# Editing a nanobody against DinB

The starting design is a 115-residue nanobody set against the damage-inducible protein DinB from Spirochaetota, where a helix ends and runs into a loop. The structures and binding effects described here all come from computation, not from measurement.

Target sequence: MKLVLQRLAEYNDQAATAMLNIIAAAPADLASQDVGVYFKSIDGITEHMAWAIALWLQRYASFGSYACLAGQAIISADLQALRATIKGDRAKTIALLRETGALLSRFVAELPESEFERRVRYRSTNGQELERTLWHTIFQVLNHGTHHRGEISAILDQHGIANDFNSFVSYVS

Starting nanobody: QVQLQESGGGLVQPGGSLRLSCAASGSTFSDYNMGWYRQPPGKQREWVATINTRGRTFYADSVKGRFAISRDNAKNTVYLQMNDLKPEDTAVYYCNAGTKTEQSWGQGTQVTVSS

Modelled complex:
Amino acid sequence: MKLVLQRLAEYNDQAATAMLNIIAAAPADLASQDVGVYFKSIDGITEHMAWAIALWLQRYASFGSYACLAGQAIISADLQALRATIKGDRAKTIALLRETGALLSRFVAELPESEFERRVRYRSTNGQELERTLWHTIFQVLNHGTHHRGEISAILDQHGIANDFNSFVSYVS
Amino acid sequence: QVQLQESGGGLVQPGGSLRLSCAASGSTFSDYNMGWYRQPPGKQREWVATINTRGRTFYADSVKGRFAISRDNAKNTVYLQMNDLKPEDTAVYYCNAGTKTEQSWGQGTQVTVSS
Repeated sequence: MKLVLQRLAEYNDQAATAMLNIIAAAPADLASQDVGVYFKSIDGITEHMAWAIALWLQRYASFGSYACLAGQAIISADLQALRATIKGDRAKTIALLRETGALLSRFVAELPESEFERRVRYRSTNGQELERTLWHTIFQVLNHGTHHRGEISAILDQHGIANDFNSFVSYVS
Repeated sequence: QVQLQESGGGLVQPGGSLRLSCAASGSTFSDYNMGWYRQPPGKQREWVATINTRGRTFYADSVKGRFAISRDNAKNTVYLQMNDLKPEDTAVYYCNAGTKTEQSWGQGTQVTVSS
């Protein structure tokens, strides 16, 4: 269990880094163009990805005392203010996604094996109280990253921008 | 690897038109997404237009409605029709061909819009 999720978290961080290097080099008009997907553009998807990991890291910090999360600025940030801060700011969005991906990978690596089956409670974004198994939520956030990297890869493909960050086996040995 | 050669650049008055061509050789052209980029004097290269392998087109906001990208797979050529040209369209225009794993650029053609 832990080894699989740990490898997925490492992949999530490394694949996002490779993707963000491509986005940082891309022309601004191309990255901001509304291409008709739900989050509209490469920038919109990237903003959502960064915000979603930040939300989950705050939830994880509420589930227990985890040294790697303690004292991190992202854990105490106002998420609504954070979302407003990164909106339309590619450099801040890239920085946030890098920070949250690295912290998520560290959290999974340091999480004791016994914690993965633990039941956790949190409130959904629409106010519903939920109870879940912790490792299901970890898989959820990692799978969410894979989904959105797929969307960004497809947009890059439309423009003929080379990208090869969606191969898990390329990141593990 | 695909090789690209642009042509059709030149000097034109504001409000005028130009048609750029980009001829491809050395690979199967129909497999490539094709694009036009430009580098204005003293500025970074910026995206202008894309036409994918299925003929869907995309345009930067600054050129939408004035420029039209097209492709002729039988002639291995992509075109950029530029209408209602403005001084800010002055740049070196580059043809780009790409796949998921490959990128190629032409040498560029100068477009100058000046009265």

Residues are numbered sequentially along each chain, with no antibody numbering scheme.

The nanobody's framework covers one patch: Y37 rests on target P27, and W47 lies across P27, D29, L30, Q33 and H159. CDR2 meets the end of the helix, with T50 hydrogen bonding to target H159, N52 to Q158, and F58 leaning against both. In CDR1, N33 bonds to the backbone of target D157. In CDR3, K100 reaches target S153, D157 and N163, while Q103 bonds to the backbone of G160.

Each step edits the best design so far, called the parent.

## N33->G

Replacing N33 in CDR1 with glycine has a negative predicted effect. The asparagine bonds to the backbone of target D157 and sits against G160; without it, the nanobody has no reliable modelled placement. Glycine offers no side chain and makes the backbone more flexible, and either could contribute. The parent stays.

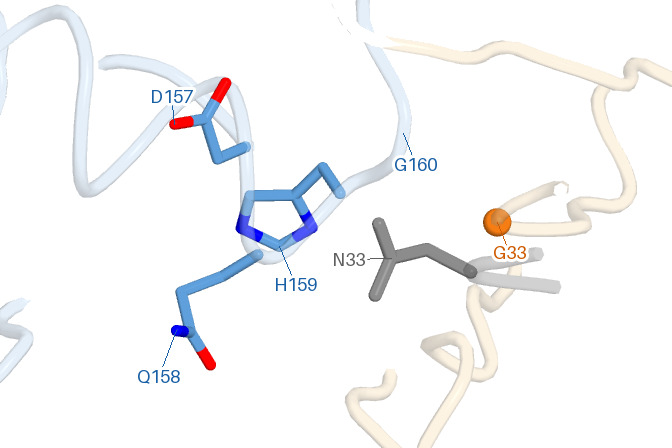
N33->G near target D157, Q158, H159 and G160, with the old side chain gray, the new one orange and target residues blue. Each close-up shows one of several predicted models, with close polar atoms joined by dashes; the discussion ignores those that don't recur across predictions.

## N33->K/F58->Q

This pair, in CDR1 and CDR2, scores far below the parent and is dropped. A long, charged lysine replaces the asparagine beside target D157 and G160, and a polar glutamine replaces the ring lying on Q158 and H159. The binding geometry becomes uncertain, and the two edits' shares cannot be separated.

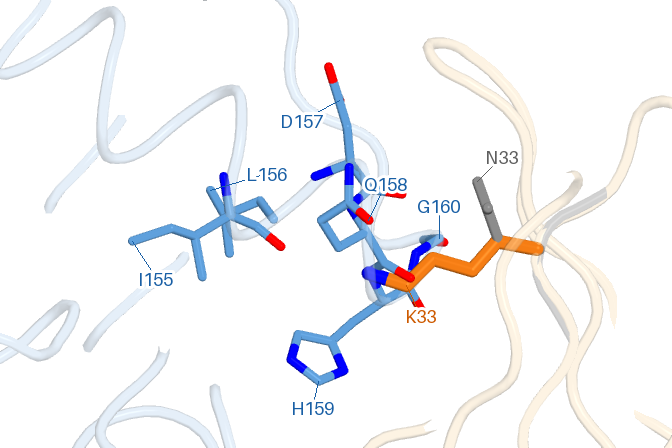
N33->K laid onto the parent's pose, beside target I155 through G160.

## K100->L

With leucine at CDR3 position 100, the design scores below the parent. K100 forms a salt bridge with target D157, hydrogen bonds to S153 and N163, and pairs backbone to backbone with N163. Leucine could in principle keep the backbone pairing, but it has no charge or polar tip, which probably explains why no dependable pose emerges. Lysine stays.

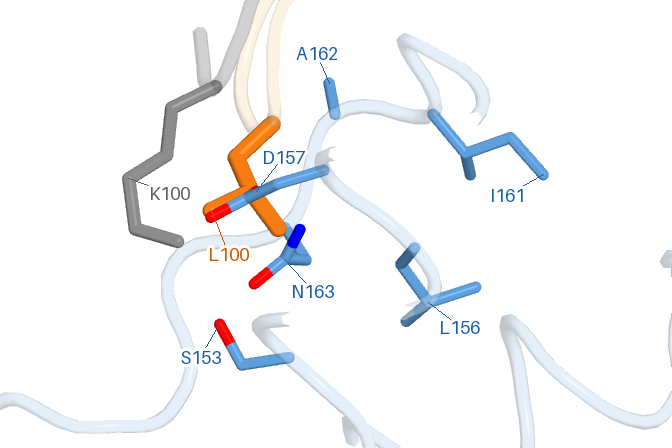
K100->L overlaid on the parent's pose, with target S153, D157 and N163 among its neighbors.

## N33->A/Y59->D

The predicted effect of these CDR1 and CDR2 edits is positive. A33 gives up the hydrogen bond to target D157 and only brushes the stretch from D157 to G160. Where Y59 grazes target Q33, D59 bonds to it through its own backbone. Binder N52 also settles against target Q158.

A small shift in seating may be responsible, though neither edit can take the credit alone. Both carry forward into the new parent.

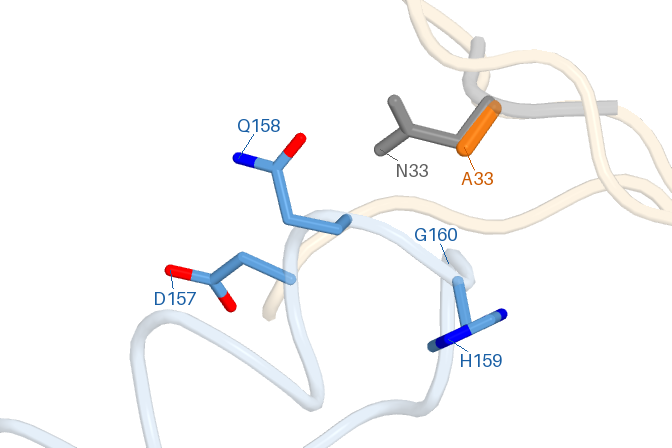
N33->A beside target D157, Q158, H159 and G160.

## T99->S

Serine at CDR3 position 99 has a large negative predicted effect. T99 makes only glancing contact with target G160, I161 and A162, yet removing its methyl group leaves the complex without a trustworthy arrangement. The contacts do not explain this; threonine may help shape the loop that presents K100. It is retained.

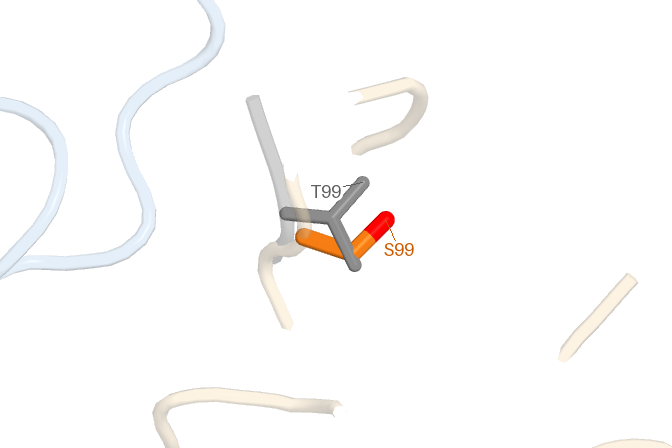
T99->S laid onto the parent's pose, with no target residue near enough to draw.

## F58->T/T101->N

Together, these CDR2 and CDR3 edits score far below the parent. Threonine is much smaller than the ring covering target Q158 and H159, while asparagine replaces a residue that just skims A162. No clear binding mode remains. Losing the ring is a plausible cause, but the pair does not isolate it, and both edits are discarded.

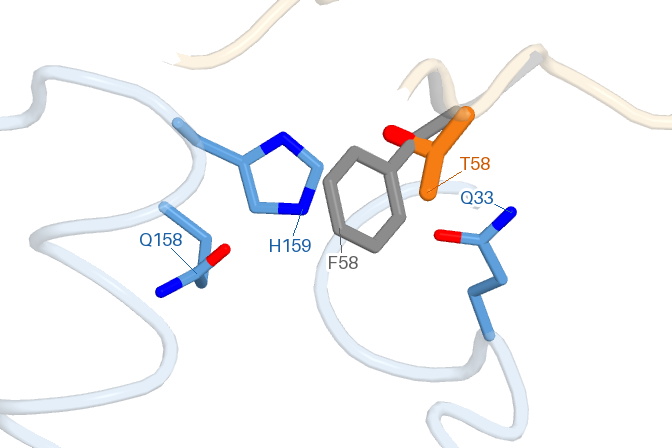
F58->T on the parent's pose, next to target Q33, Q158 and H159.

## F58->L/T99->L

Leucines at CDR2 position 58 and CDR3 position 99 give a strongly negative predicted effect. L58 is still hydrophobic but lacks the flat face that phenylalanine presents to target Q158 and H159. L99 adds bulk and removes a hydroxyl near G160, I161 and A162. Either could account for the poorly defined pose, and neither is kept.

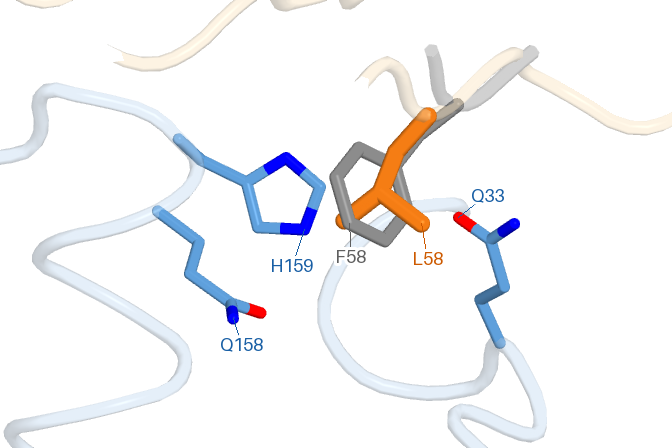
F58->L with target Q33, Q158 and H159.

## A33->G

Trimming CDR1's A33 to glycine scores below the parent. Light contact with target D157 through G160 dwindles to G160 alone. Elsewhere, binder K100 nestles against target N163 and Q103 bonds to the backbone of A162, but these gains do not compensate.

Glycine has now trailed both asparagine and alanine here, suggesting that some side chain is useful, either to fill space or to steady the backbone. Alanine stays.

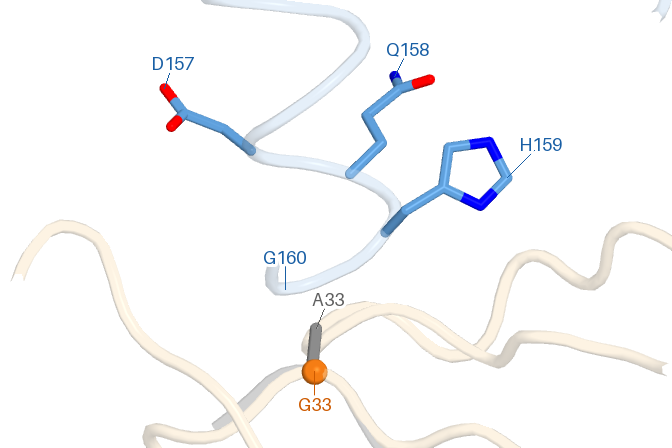
A33->G beside target D157 through G160.

## F58->I

On its own, isoleucine at CDR2 position 58 scores far below the parent. With the ring gone from target Q158 and H159, the nanobody's placement is unresolved. This isolates the position and shows that hydrophobicity alone is not enough. A broad aromatic face probably suits the flat amide and imidazole groups better than a branched chain does. F58 remains.

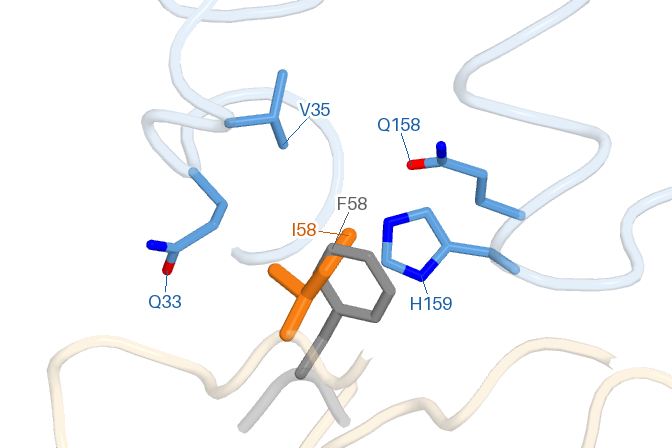
F58->I near target Q33, V35, Q158 and H159.

## G98->D

The predicted effect of aspartate at CDR3 position 98 is strongly negative. G98 lies just within reach of target G160, and the variant has no convincing docked position. There may be too little room for a charged side chain against the target's turn, or CDR3 may need glycine's backbone freedom. The edit is set aside.

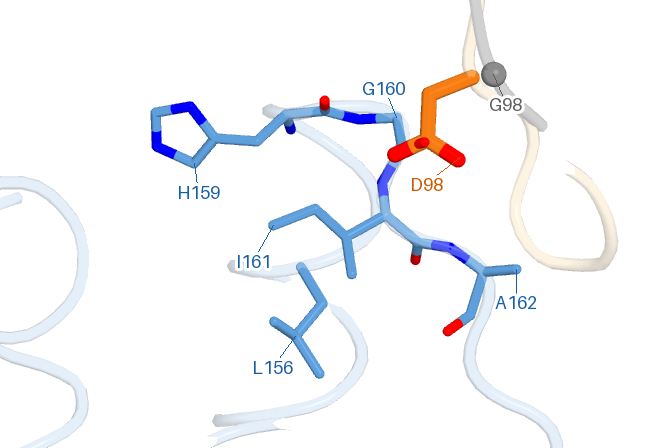
G98->D laid onto the parent's pose, near target L156 and H159 through A162.

## Q103->F

Phenylalanine at CDR3 position 103 puts the score far below the parent's. In this parent, Q103 lightly meets target G160, I161 and A162, and with the ring in its place the pose becomes doubtful. Glutamine has bonded to this loop's backbone in other designs, so a flexible polar group likely suits it better than a rigid, nonpolar one. Q103 stays.

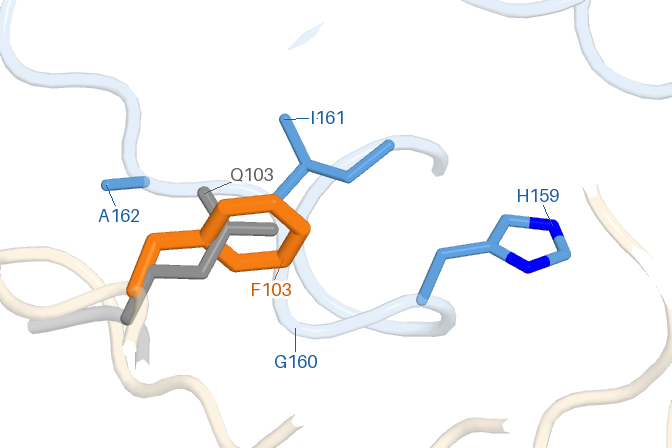
Q103->F beside target H159, G160, I161 and A162.

## F58->I/G98->A

This CDR2 and CDR3 combination has a large negative predicted effect and is rejected. It removes the ring from target Q158 and H159 and adds a methyl group near G160, leaving no well-defined complex. Since F58->I does comparable damage alone, the step says little about alanine at position 98.

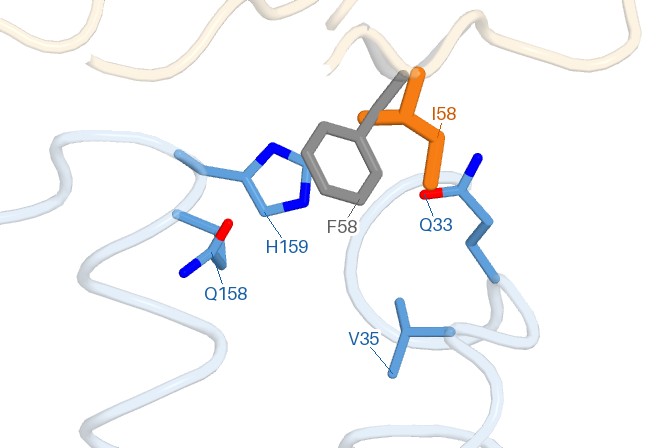
F58->I superimposed on the parent's pose, with target Q33, V35, Q158 and H159.

## T50->I

Isoleucine at CDR2 position 50 scores far below the parent. T50 both touches and hydrogen bonds to target H159. Isoleucine swaps its hydroxyl for a larger hydrocarbon group, and the modelled fit becomes unreliable. The lost bond, crowding of the histidine, or both could be responsible. The parent is unchanged.

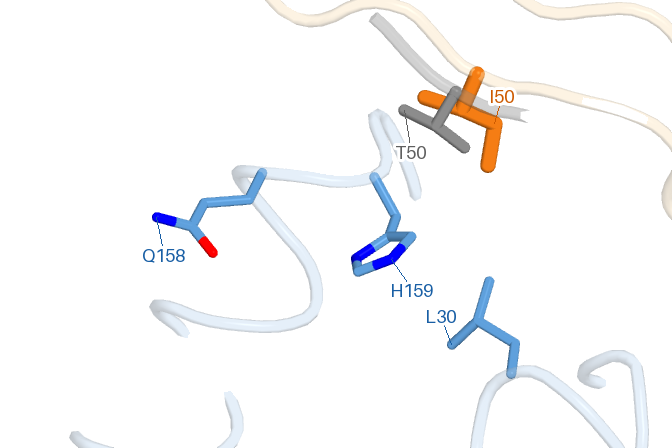
T50->I near target L30, Q158 and H159.

## D59->N

Asparagine at CDR2 position 59 scores about level with the parent. The hydrogen bond to target Q33 persists, as expected for one made by the binder's backbone. The negative charge therefore seems unimportant. With nothing gained, D59 is kept.

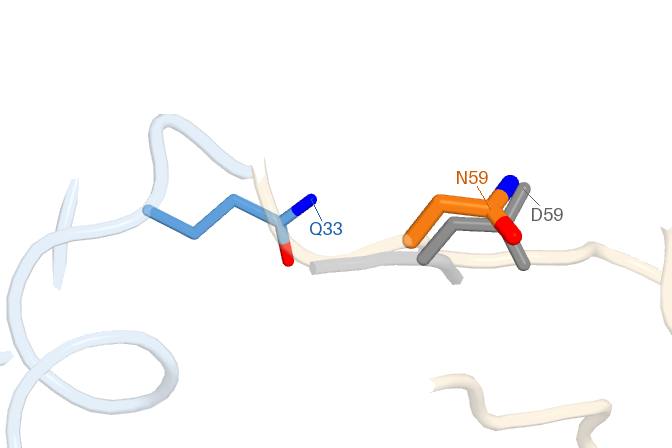
D59->N next to target Q33.

## T50->S

Serine at CDR2 position 50 has a positive predicted effect. It keeps both the hydrogen bond and the close contact with target H159. Across in CDR3, K100 now rests against target N163, T101 meets D164, and Q103 bonds to the backbone of A162.

Shedding a methyl while keeping the hydroxyl may let the nanobody seat more closely, which also fits the result with bulkier isoleucine. S50 joins the parent.

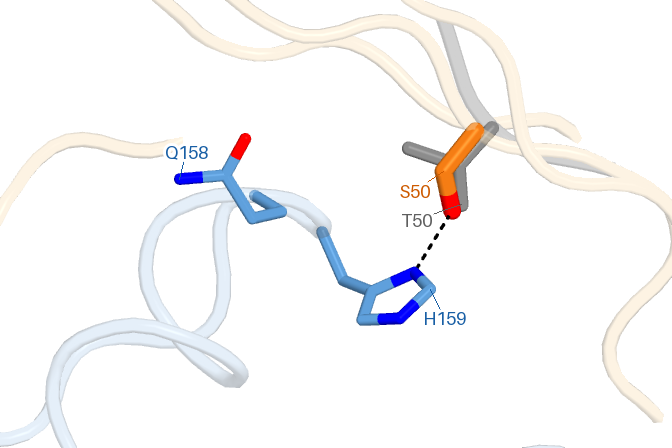
T50->S beside target Q158 and H159.

## T99->V

With valine at CDR3 position 99, the predicted effect is negative. The faint contacts with target I161 and A162 fade, and neighboring K100 loses a hydrogen bond and its snug fit with N163. Binder R56 gains a bond to the backbone of target V35, which does not make up the difference.

Valine keeps threonine's branching and serine keeps its hydroxyl, but neither matches it. Both features may be needed to position K100, and T99 stays.

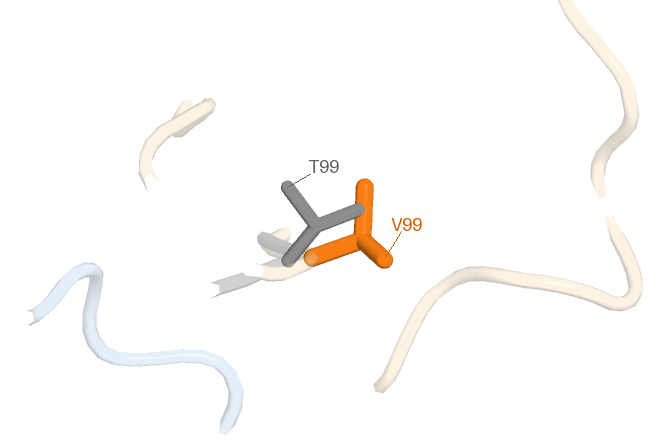
T99->V, with no target residue close enough to be drawn.

## N96->Q

Lengthening N96 in CDR3 to glutamine scores above the parent. Asparagine only grazes target H159 and G160, whereas glutamine hydrogen bonds to the backbone of G160. The extra methylene appears to bring the same amide chemistry within reach. The edit is kept.

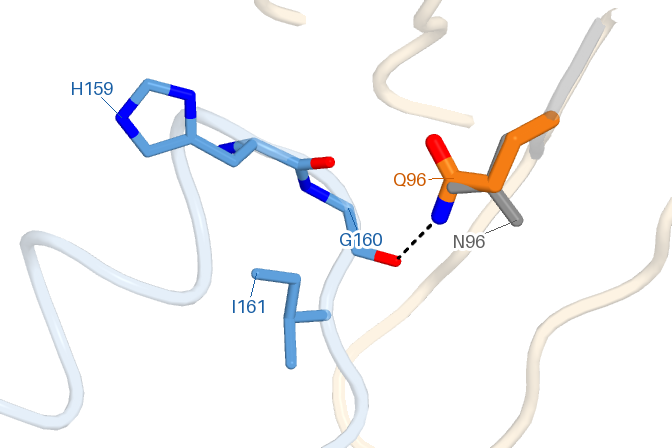
N96->Q beside target H159, G160 and I161.

## The resulting design

The best design overall carries N33->A/T50->S/Y59->D/N96->Q. It scores far above the start, and its interface is predicted with confidence.

Final nanobody: QVQLQESGGGLVQPGGSLRLSCAASGSTFSDYAMGWYRQPPGKQREWVASINTRGRTFDADSVKGRFAISRDNAKNTVYLQMNDLKPEDTAVYYCQAGTKTEQSWGQGTQVTVSS

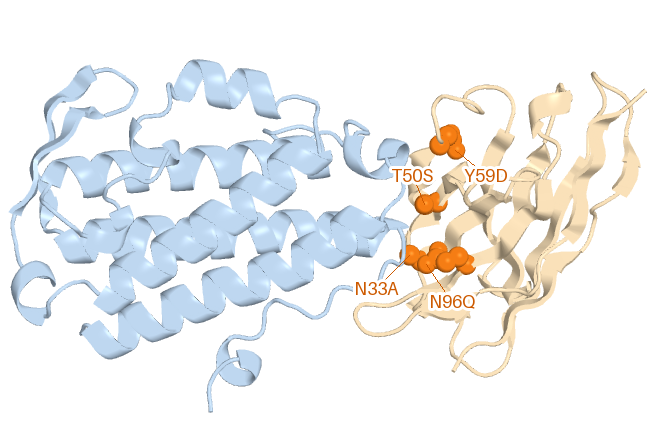
The whole final complex, with the target pale blue, the binder pale orange and side chains that differ from the start as orange spheres.

## What this target wants

At the helix end, the predictions favor an aromatic F58 over target Q158 and H159, and a small hydroxyl at binder position 50 for H159. Binder N52 bonds to Q158, while Y37 and W47 cover the patch around target P27, though these three were never varied. Position 59 reaches target Q33 through its backbone and accepts aspartate or asparagine.

Along the target's helix and following loop, the favored partners are polar: a positively charged K100 for S153, D157 and N163, and glutamines at 96 and 103 for the backbones of G160 and A162. Binder G98 and T99 are best preserved despite their slight contacts, and alanine is preferred to glycine at 33.

The predictions argue against giving up the ring at 58, replacing the polar side chains at 50, 100 or 103 with hydrophobic ones, and placing aspartate at 98.